The starting design is a 121-residue nanobody modelled against a bacterial PIN domain-containing protein. Binding outcomes here are judged from the interfaces of predicted structures, so structures and outcomes alike are computed, not measured.

Target: MIAVDTNIIVRLLTNDDVSQARRAAEIIRNNEVFVTKTVLLETEWVLRYAYRIDRNTLADSVKRFLSLSNVHAEDPGSVTKAISWHESGLDFADALHLASANRAEKFVTFDRDMVKKSKEITDRYIPEVVEA

Starting nanobody: QVQLQESGGGLVQAGGSLRLSCAASGTINSLPNMGWYRQAPGKEREFVAAISGFGSTDYADSVKGRFTISRDNAKNTVYLQMNSLKPEDTAVYYCAVAYFAFIGPEDVDYWGQGTQVTVSS

Residues are numbered sequentially along each chain, not by an antibody scheme. All three binding loops meet a largely helical surface. In CDR1, Asn29 and Asn33 hydrogen-bond to target Thr57 and Asn15, respectively. In CDR2, Phe54 rests on target Thr14, Tyr51 and Ile53, while Asp58 forms a salt bridge with target Arg22. In CDR3, Phe100 nestles among target Leu12, Leu13, Arg64, Phe65 and Leu68, and Glu106 and Asp107 pair with target Arg29.

Each mutant is made from, and compared with, the best design so far, called the incumbent. All substitutions are in the nanobody.

## Mutant 1: positions 30 and 56

Changing serine 30 to arginine and serine 56 to valine increases predicted affinity. Ser30 grazes target Thr57, Asp60 and Ser61, whereas the longer arginine brushes target Tyr51, Arg52 and Ile53. Val56 gives up serine's hydrogen bond to the backbone of target Asp16 but still packs against that residue. Either substitution could supply the gain, and both are carried forward.

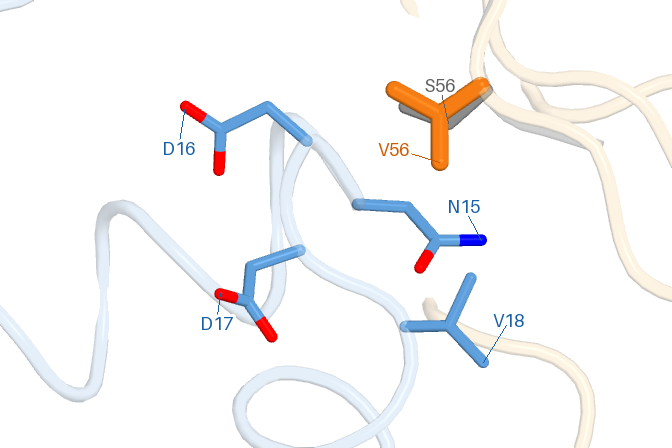
Serine 56 to valine near target Asn15, Asp16 and Val18, with the old side chain gray, the new one orange and target residues blue. In every panel, a dashed line is a polar contact in that particular model; only those that persist from model to model count as bonds in the text.

## Mutant 2: position 58

Predicted affinity decreases sharply when aspartate 58 is changed to leucine. In CDR2, Asp58 lies against target Val18 and pairs with target Arg22. Leucine could suit the valine but offers the arginine no opposite charge, which may be why no reliable binding arrangement emerges. The incumbent stays.

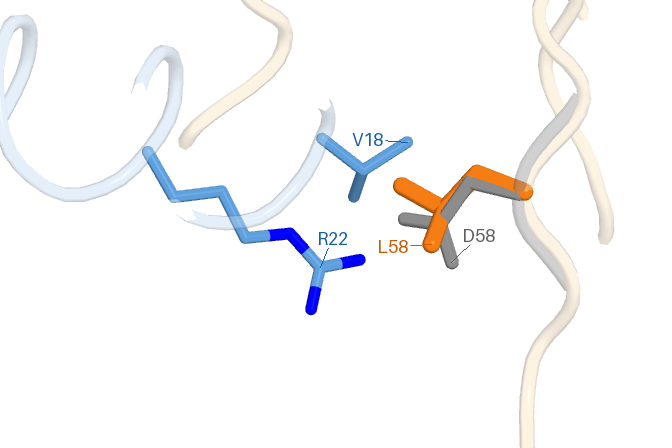
Aspartate 58 to leucine, overlaid on the incumbent's pose, with target Val18 and Arg22.

## Mutant 3: positions 31 and 102

Leucine 31 to tyrosine, with phenylalanine 102 to tryptophan, greatly decreases predicted affinity. Leu31 fits against target Ile53 and Thr57, while Phe102 only skims target Arg22. Both replacements are larger, so crowding is plausible, but the mutant's placement is too uncertain to tell. Neither is kept.

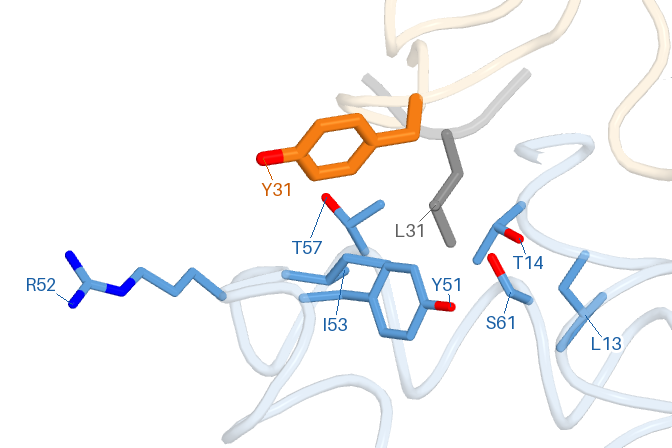
Leucine 31 to tyrosine near target Thr14, Ile53 and Thr57.

## Mutant 4: position 58

With aspartate 58 changed to asparagine, predicted affinity decreases steeply. Asparagine has nearly the same shape as aspartate but cannot form its salt bridge with target Arg22, and the complex is no longer modelled with confidence. Together with the leucine result, this suggests that the negative charge matters. Asp58 remains.

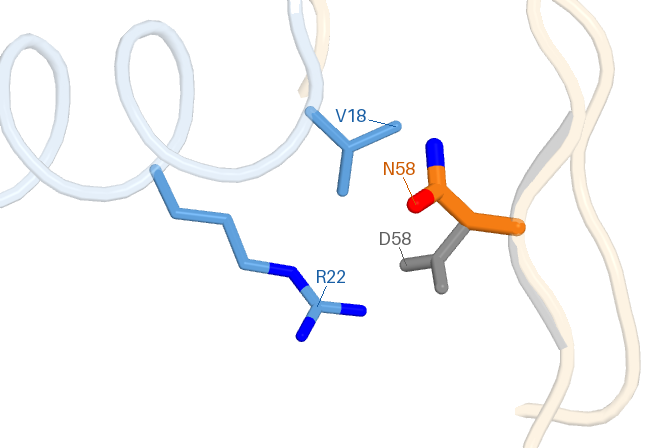
Aspartate 58 to asparagine, superimposed on the incumbent's pose, with target Val18 and Arg22.

## Mutant 5: positions 57 and 99

Combining threonine 57 to valine with tyrosine 99 to phenylalanine brings a large decrease in predicted affinity. The nanobody's Thr57 grazes target Val18, and its Tyr99 leans on target Arg64. Each substitution removes a hydroxyl group, yet neither hydroxyl has an evident partner on the target. The contacts do not explain the loss of a dependable pose, and the mutant is dropped.

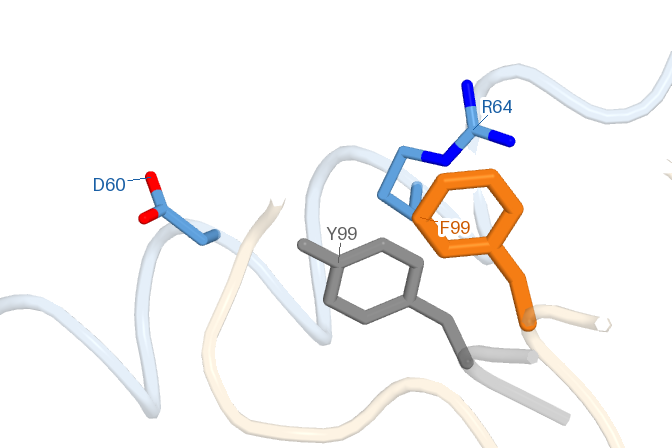
Tyrosine 99 to phenylalanine beside target Asp60 and Arg64.

## Mutant 6: positions 31 and 107

Predicted affinity decreases greatly with leucine 31 to asparagine and aspartate 107 to tryptophan. The first puts a polar amide where leucine meets target Ile53 and Thr57. The second removes a charge that pairs with target Arg29. Either could account for the lack of a credible complex, and the incumbent stands.

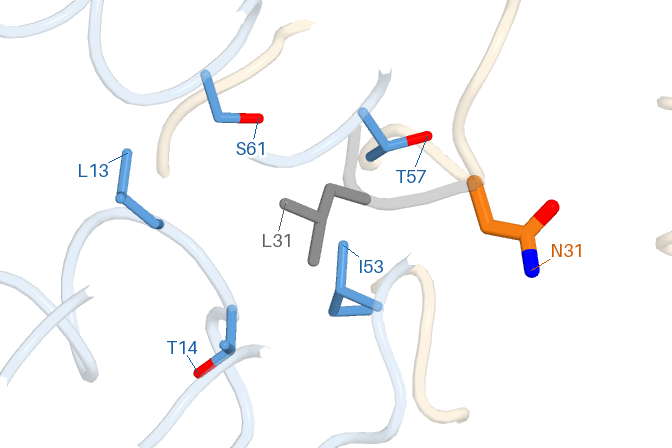
Leucine 31 to asparagine, placed on the incumbent's pose, near target Ile53 and Thr57.

## Mutant 7: positions 54 and 58

Phenylalanine 54 to glutamine, together with aspartate 58 to glutamate, decreases predicted affinity. Gln54 retains contact with target Tyr51 but loses target Thr14 and Ile53. Glu58 preserves both the packing on target Val18 and the salt bridge to target Arg22, and Tyr99 gains contact with target Ser61. The retained charge may explain why the decrease is milder than with a neutral residue at 58. Both substitutions are discarded.

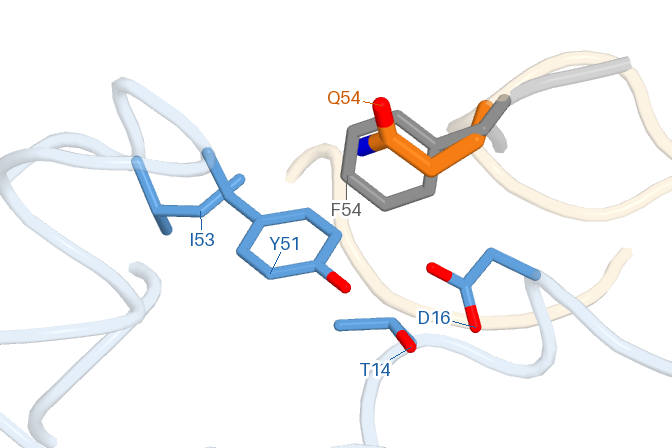
Phenylalanine 54 to glutamine beside target Thr14, Tyr51 and Ile53.

## Mutant 8: position 30

Changing arginine 30 to phenylalanine decreases predicted affinity by a wide margin. Arg30 touches target Tyr51, Arg52 and Ile53 only lightly, so its contacts hardly explain why the mutant finds no convincing pose. A rigid, nonpolar ring may suit this edge of the interface less well than serine or a flexible arginine. Arg30 is retained.

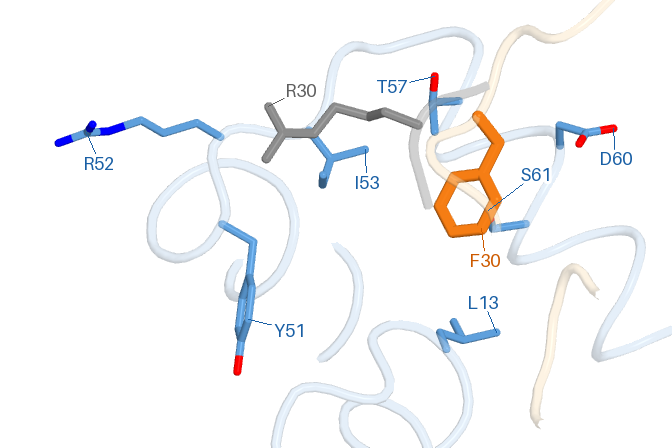
Arginine 30 to phenylalanine, overlaid on the incumbent's pose, near target Tyr51, Arg52 and Ile53.

## Mutant 9: positions 57 and 107

A decrease in predicted affinity follows threonine 57 to tyrosine and aspartate 107 to glutamate. Tyr57, like the threonine, merely grazes target Val18. Glu107 keeps its charge but loses the salt bridge, only brushing target Arg29 and Arg64, which hints that side-chain length matters here. New contacts from Tyr99 to target Ser61 and from Asp109 to target Arg64 do not compensate, and the incumbent is unchanged.

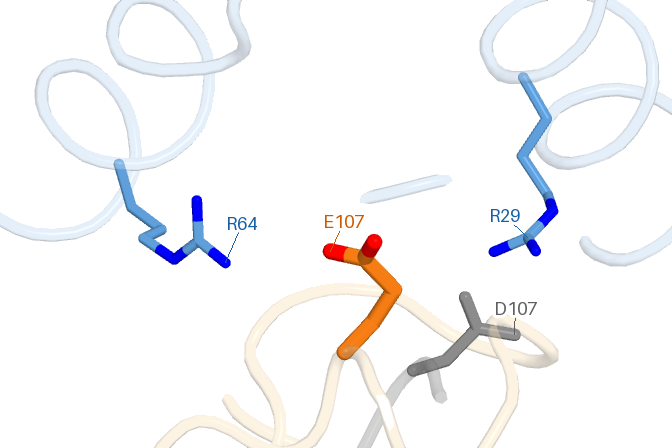
Aspartate 107 to glutamate with target Arg29 and Arg64.

## Mutant 10: positions 33 and 102

With asparagine 33 to threonine and phenylalanine 102 to arginine, predicted affinity increases. Thr33 keeps the hydrogen bond to target Asn15 with less packing, and Arg102 skims target Arg22 as the phenylalanine does. Nearby, Ala101 gains contact with target Leu12, and the backbone of Ile103 hydrogen-bonds to target Arg22.

Asp58 loses its salt bridge, so that bond is not indispensable in every setting. The gain may reflect better seating of CDR3, though neither substitution can be credited alone. This mutant becomes the incumbent.

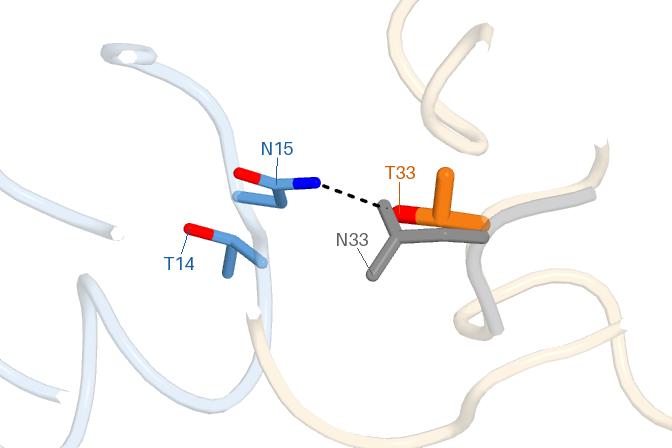
Asparagine 33 to threonine beside target Thr14 and Asn15.

## Mutant 11: positions 31 and 52

Leucine 31 to methionine and serine 52 to alanine together decrease predicted affinity sharply. Leu31 now packs against target Thr14, Ile53 and Thr57, and Ser52 against target Asn15. Losing leucine's branched shape or serine's hydroxyl could disturb the fit, but there is no trustworthy pose to distinguish the two. Neither substitution is adopted.

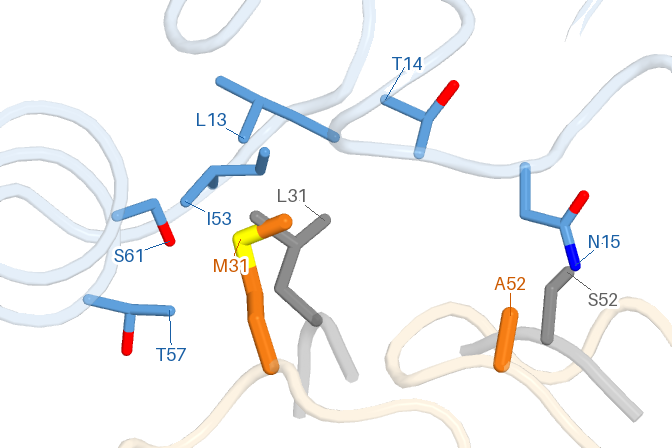
Leucine 31 to methionine and serine 52 to alanine near target Thr14, Asn15, Ile53 and Thr57.

## Mutant 12: positions 31 and 54

Predicted affinity decreases steeply for leucine 31 to tyrosine paired with phenylalanine 54 to tyrosine. The original side chains both touch target Thr14 and Ile53, so two larger, more polar replacements may compete for limited room. No confident arrangement is found, and the incumbent holds.

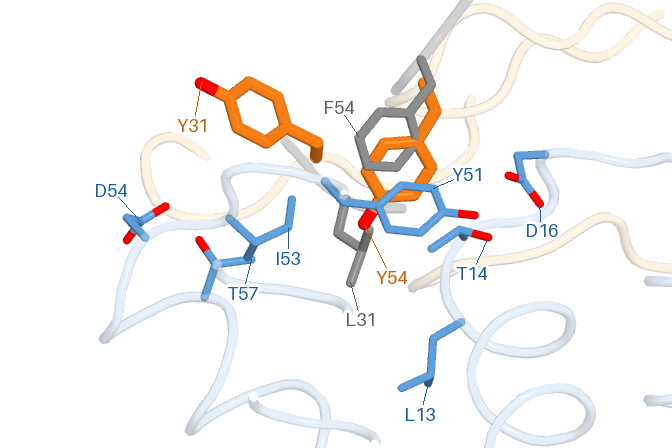
Leucine 31 to tyrosine and phenylalanine 54 to tyrosine, superimposed on the incumbent's pose, near target Thr14, Tyr51 and Ile53.

## Mutant 13: positions 54 and 100

Phenylalanine 54 to tryptophan, with phenylalanine 100 to valine, produces a large decrease in predicted affinity. Tryptophan adds bulk where Phe54 meets target Thr14, Tyr51 and Ile53. Valine is probably too short to fill the mostly hydrophobic site that Phe100 occupies around target Leu12, Leu13, Phe65 and Leu68. Either change could leave the pose unresolved, and both are set aside.

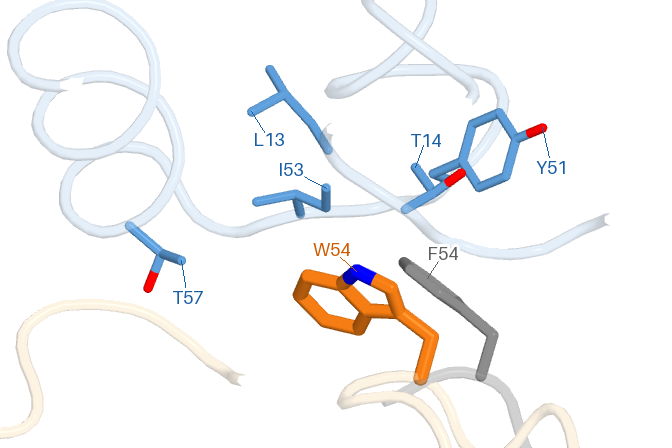
Phenylalanine 54 to tryptophan near target Thr14, Tyr51 and Ile53.

## Mutant 14: position 54

Changing phenylalanine 54 to valine increases predicted affinity. Val54 gives up the ring's contacts with target Thr14, Tyr51 and Ile53 and rests against target Asp16 instead. Those aromatic contacts are therefore dispensable in the model. A compact, branched side chain may let CDR2 settle more easily, although the contacts alone do not explain the gain. Val54 joins the incumbent.

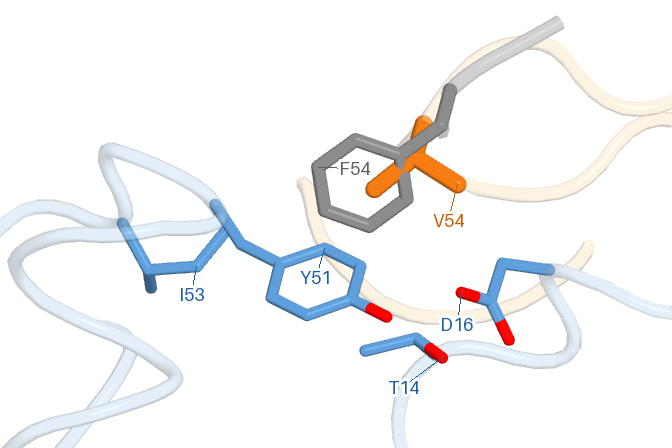
Phenylalanine 54 to valine with target Thr14, Asp16, Tyr51 and Ile53.

## Mutant 15: position 56

Predicted affinity decreases greatly when valine 56 is changed to arginine. Arg56 keeps contact with target Asp16 and adds target Val18, while Ala101 reaches target Asn15. No salt bridge forms with the aspartate, however, so the mutant may bear the cost of confining a long, charged side chain for little return. Val56 stays.

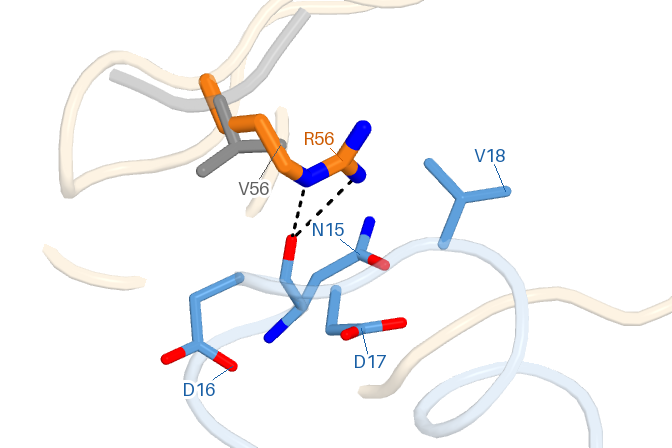
Valine 56 to arginine beside target Asp16, Asp17 and Val18.

## Mutant 16: positions 30 and 103

Arginine 30 to histidine, combined with isoleucine 103 to aspartate, decreases predicted affinity sharply. In the incumbent, Arg30 hydrogen-bonds to the backbone of target Arg52, whereas His30 only grazes target Thr57. Asp103 touches target Arg22 but loses isoleucine's backbone hydrogen bond to it, along with the packing on target Ala25, Glu26 and Arg29. Repulsion from that glutamate may contribute.

Asp58 regains its salt bridge and Ala101 meets target Asn15, but these do not offset the losses. The mutant is not kept.

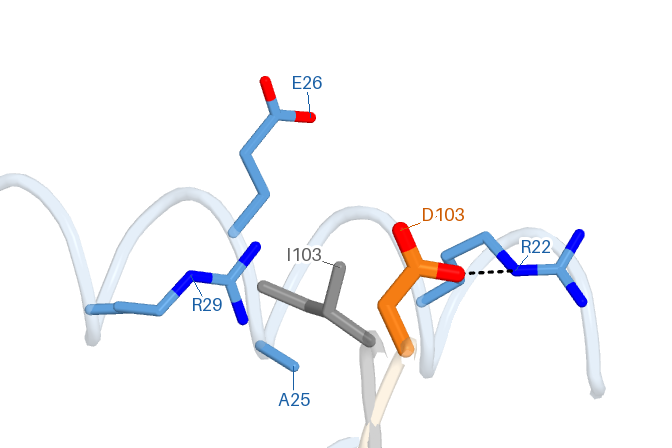
Isoleucine 103 to aspartate with target Arg22, Ala25, Glu26 and Arg29.

## Mutant 17: positions 52 and 58

A steep decrease in predicted affinity accompanies serine 52 to histidine and aspartate 58 to phenylalanine. Ser52 lies against target Asn15 and Asp58 against target Val18. Two rings may overcrowd this face of CDR2, and Phe58 also removes the negative charge near target Arg22. The complex cannot be placed reliably, and the incumbent remains.

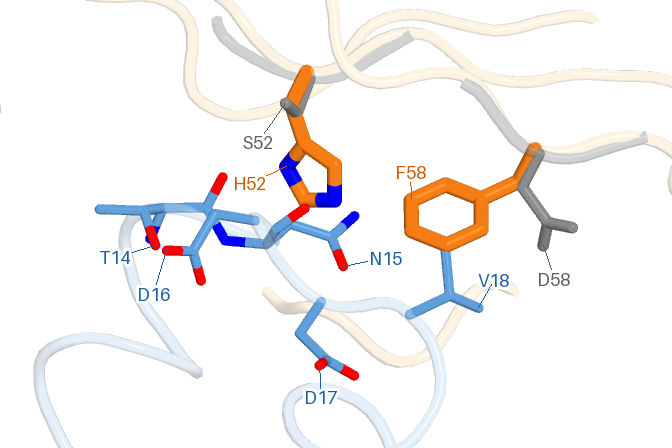
Serine 52 to histidine and aspartate 58 to phenylalanine, overlaid on the incumbent's pose, near target Asn15, Asp16 and Val18.

## Mutant 18: positions 32 and 103

Proline 32 to alanine, with isoleucine 103 to threonine, increases predicted affinity. Neither residue at 32 makes a lasting target contact, so any effect there is probably through the shape of CDR1. Thr103, branched like isoleucine, still packs on target Ala25 and Glu26, and it exchanges the backbone hydrogen bond to target Arg22 for a hydrogen bond to target Arg29.

Asn29 gains a hydrogen bond to target Ser61 and Ala101 contacts target Asn15, while Leu31 loses touch with target Leu13. The two substitutions cannot be weighed separately, and both are kept.

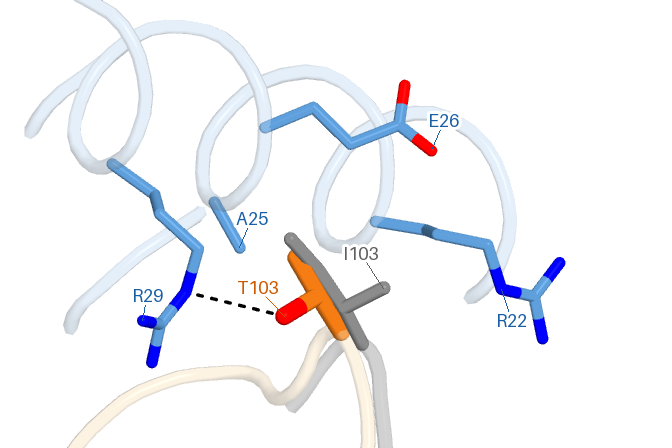
Isoleucine 103 to threonine with target Arg22, Ala25, Glu26 and Arg29.

## The resulting design

Mutant 18 is the best design overall, with a confidently modelled interface and a large increase in predicted affinity over the start. It carries Arg30, Ala32, Thr33, Val54, Val56, Arg102 and Thr103.

Final nanobody: QVQLQESGGGLVQAGGSLRLSCAASGTINRLATMGWYRQAPGKEREFVAAISGVGVTDYADSVKGRFTISRDNAKNTVYLQMNSLKPEDTAVYYCAVAYFARTGPEDVDYWGQGTQVTVSS

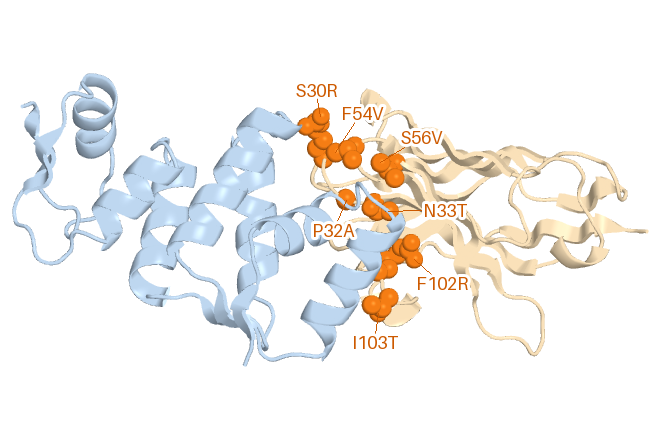
The final complex, with the target pale blue, the nanobody pale orange and side chains that differ from the start as orange spheres.

## What the target wants

The predictions favor two hydrophobic anchors: Phe100 among target Leu12, Leu13, Arg64, Phe65 and Leu68, and Leu31 against target Thr14, Ile53 and Thr57. Neither is tested by a lone substitution, but every mutant that alters one fares far worse. Beside Phe100, Tyr99 rests on target Arg64, and the small Ala101 forms a backbone-to-backbone hydrogen bond with target Leu12.

Around these anchors, the models favor aspartates at 58 and 107, which in the final design form salt bridges with target Arg22 and Arg29. Polar residues supply hydrogen bonds: Asn29 to target Asp60 and Ser61, Arg30 to the backbone of target Arg52, Thr33 to target Asn15, and Thr103 to target Arg29. Against the target loop bearing Asn15 and Asp16, compact side chains fare best, with serine at 52 and valine at 54 and 56.

The predictions argue most clearly against removing the charge at 58, placing phenylalanine at 30 or placing arginine at 56. Paired substitutions add more tentative warnings against aromatic rings at 31 and 52, larger rings at 54, a small residue at 100, aspartate at 103 and a longer side chain at 107.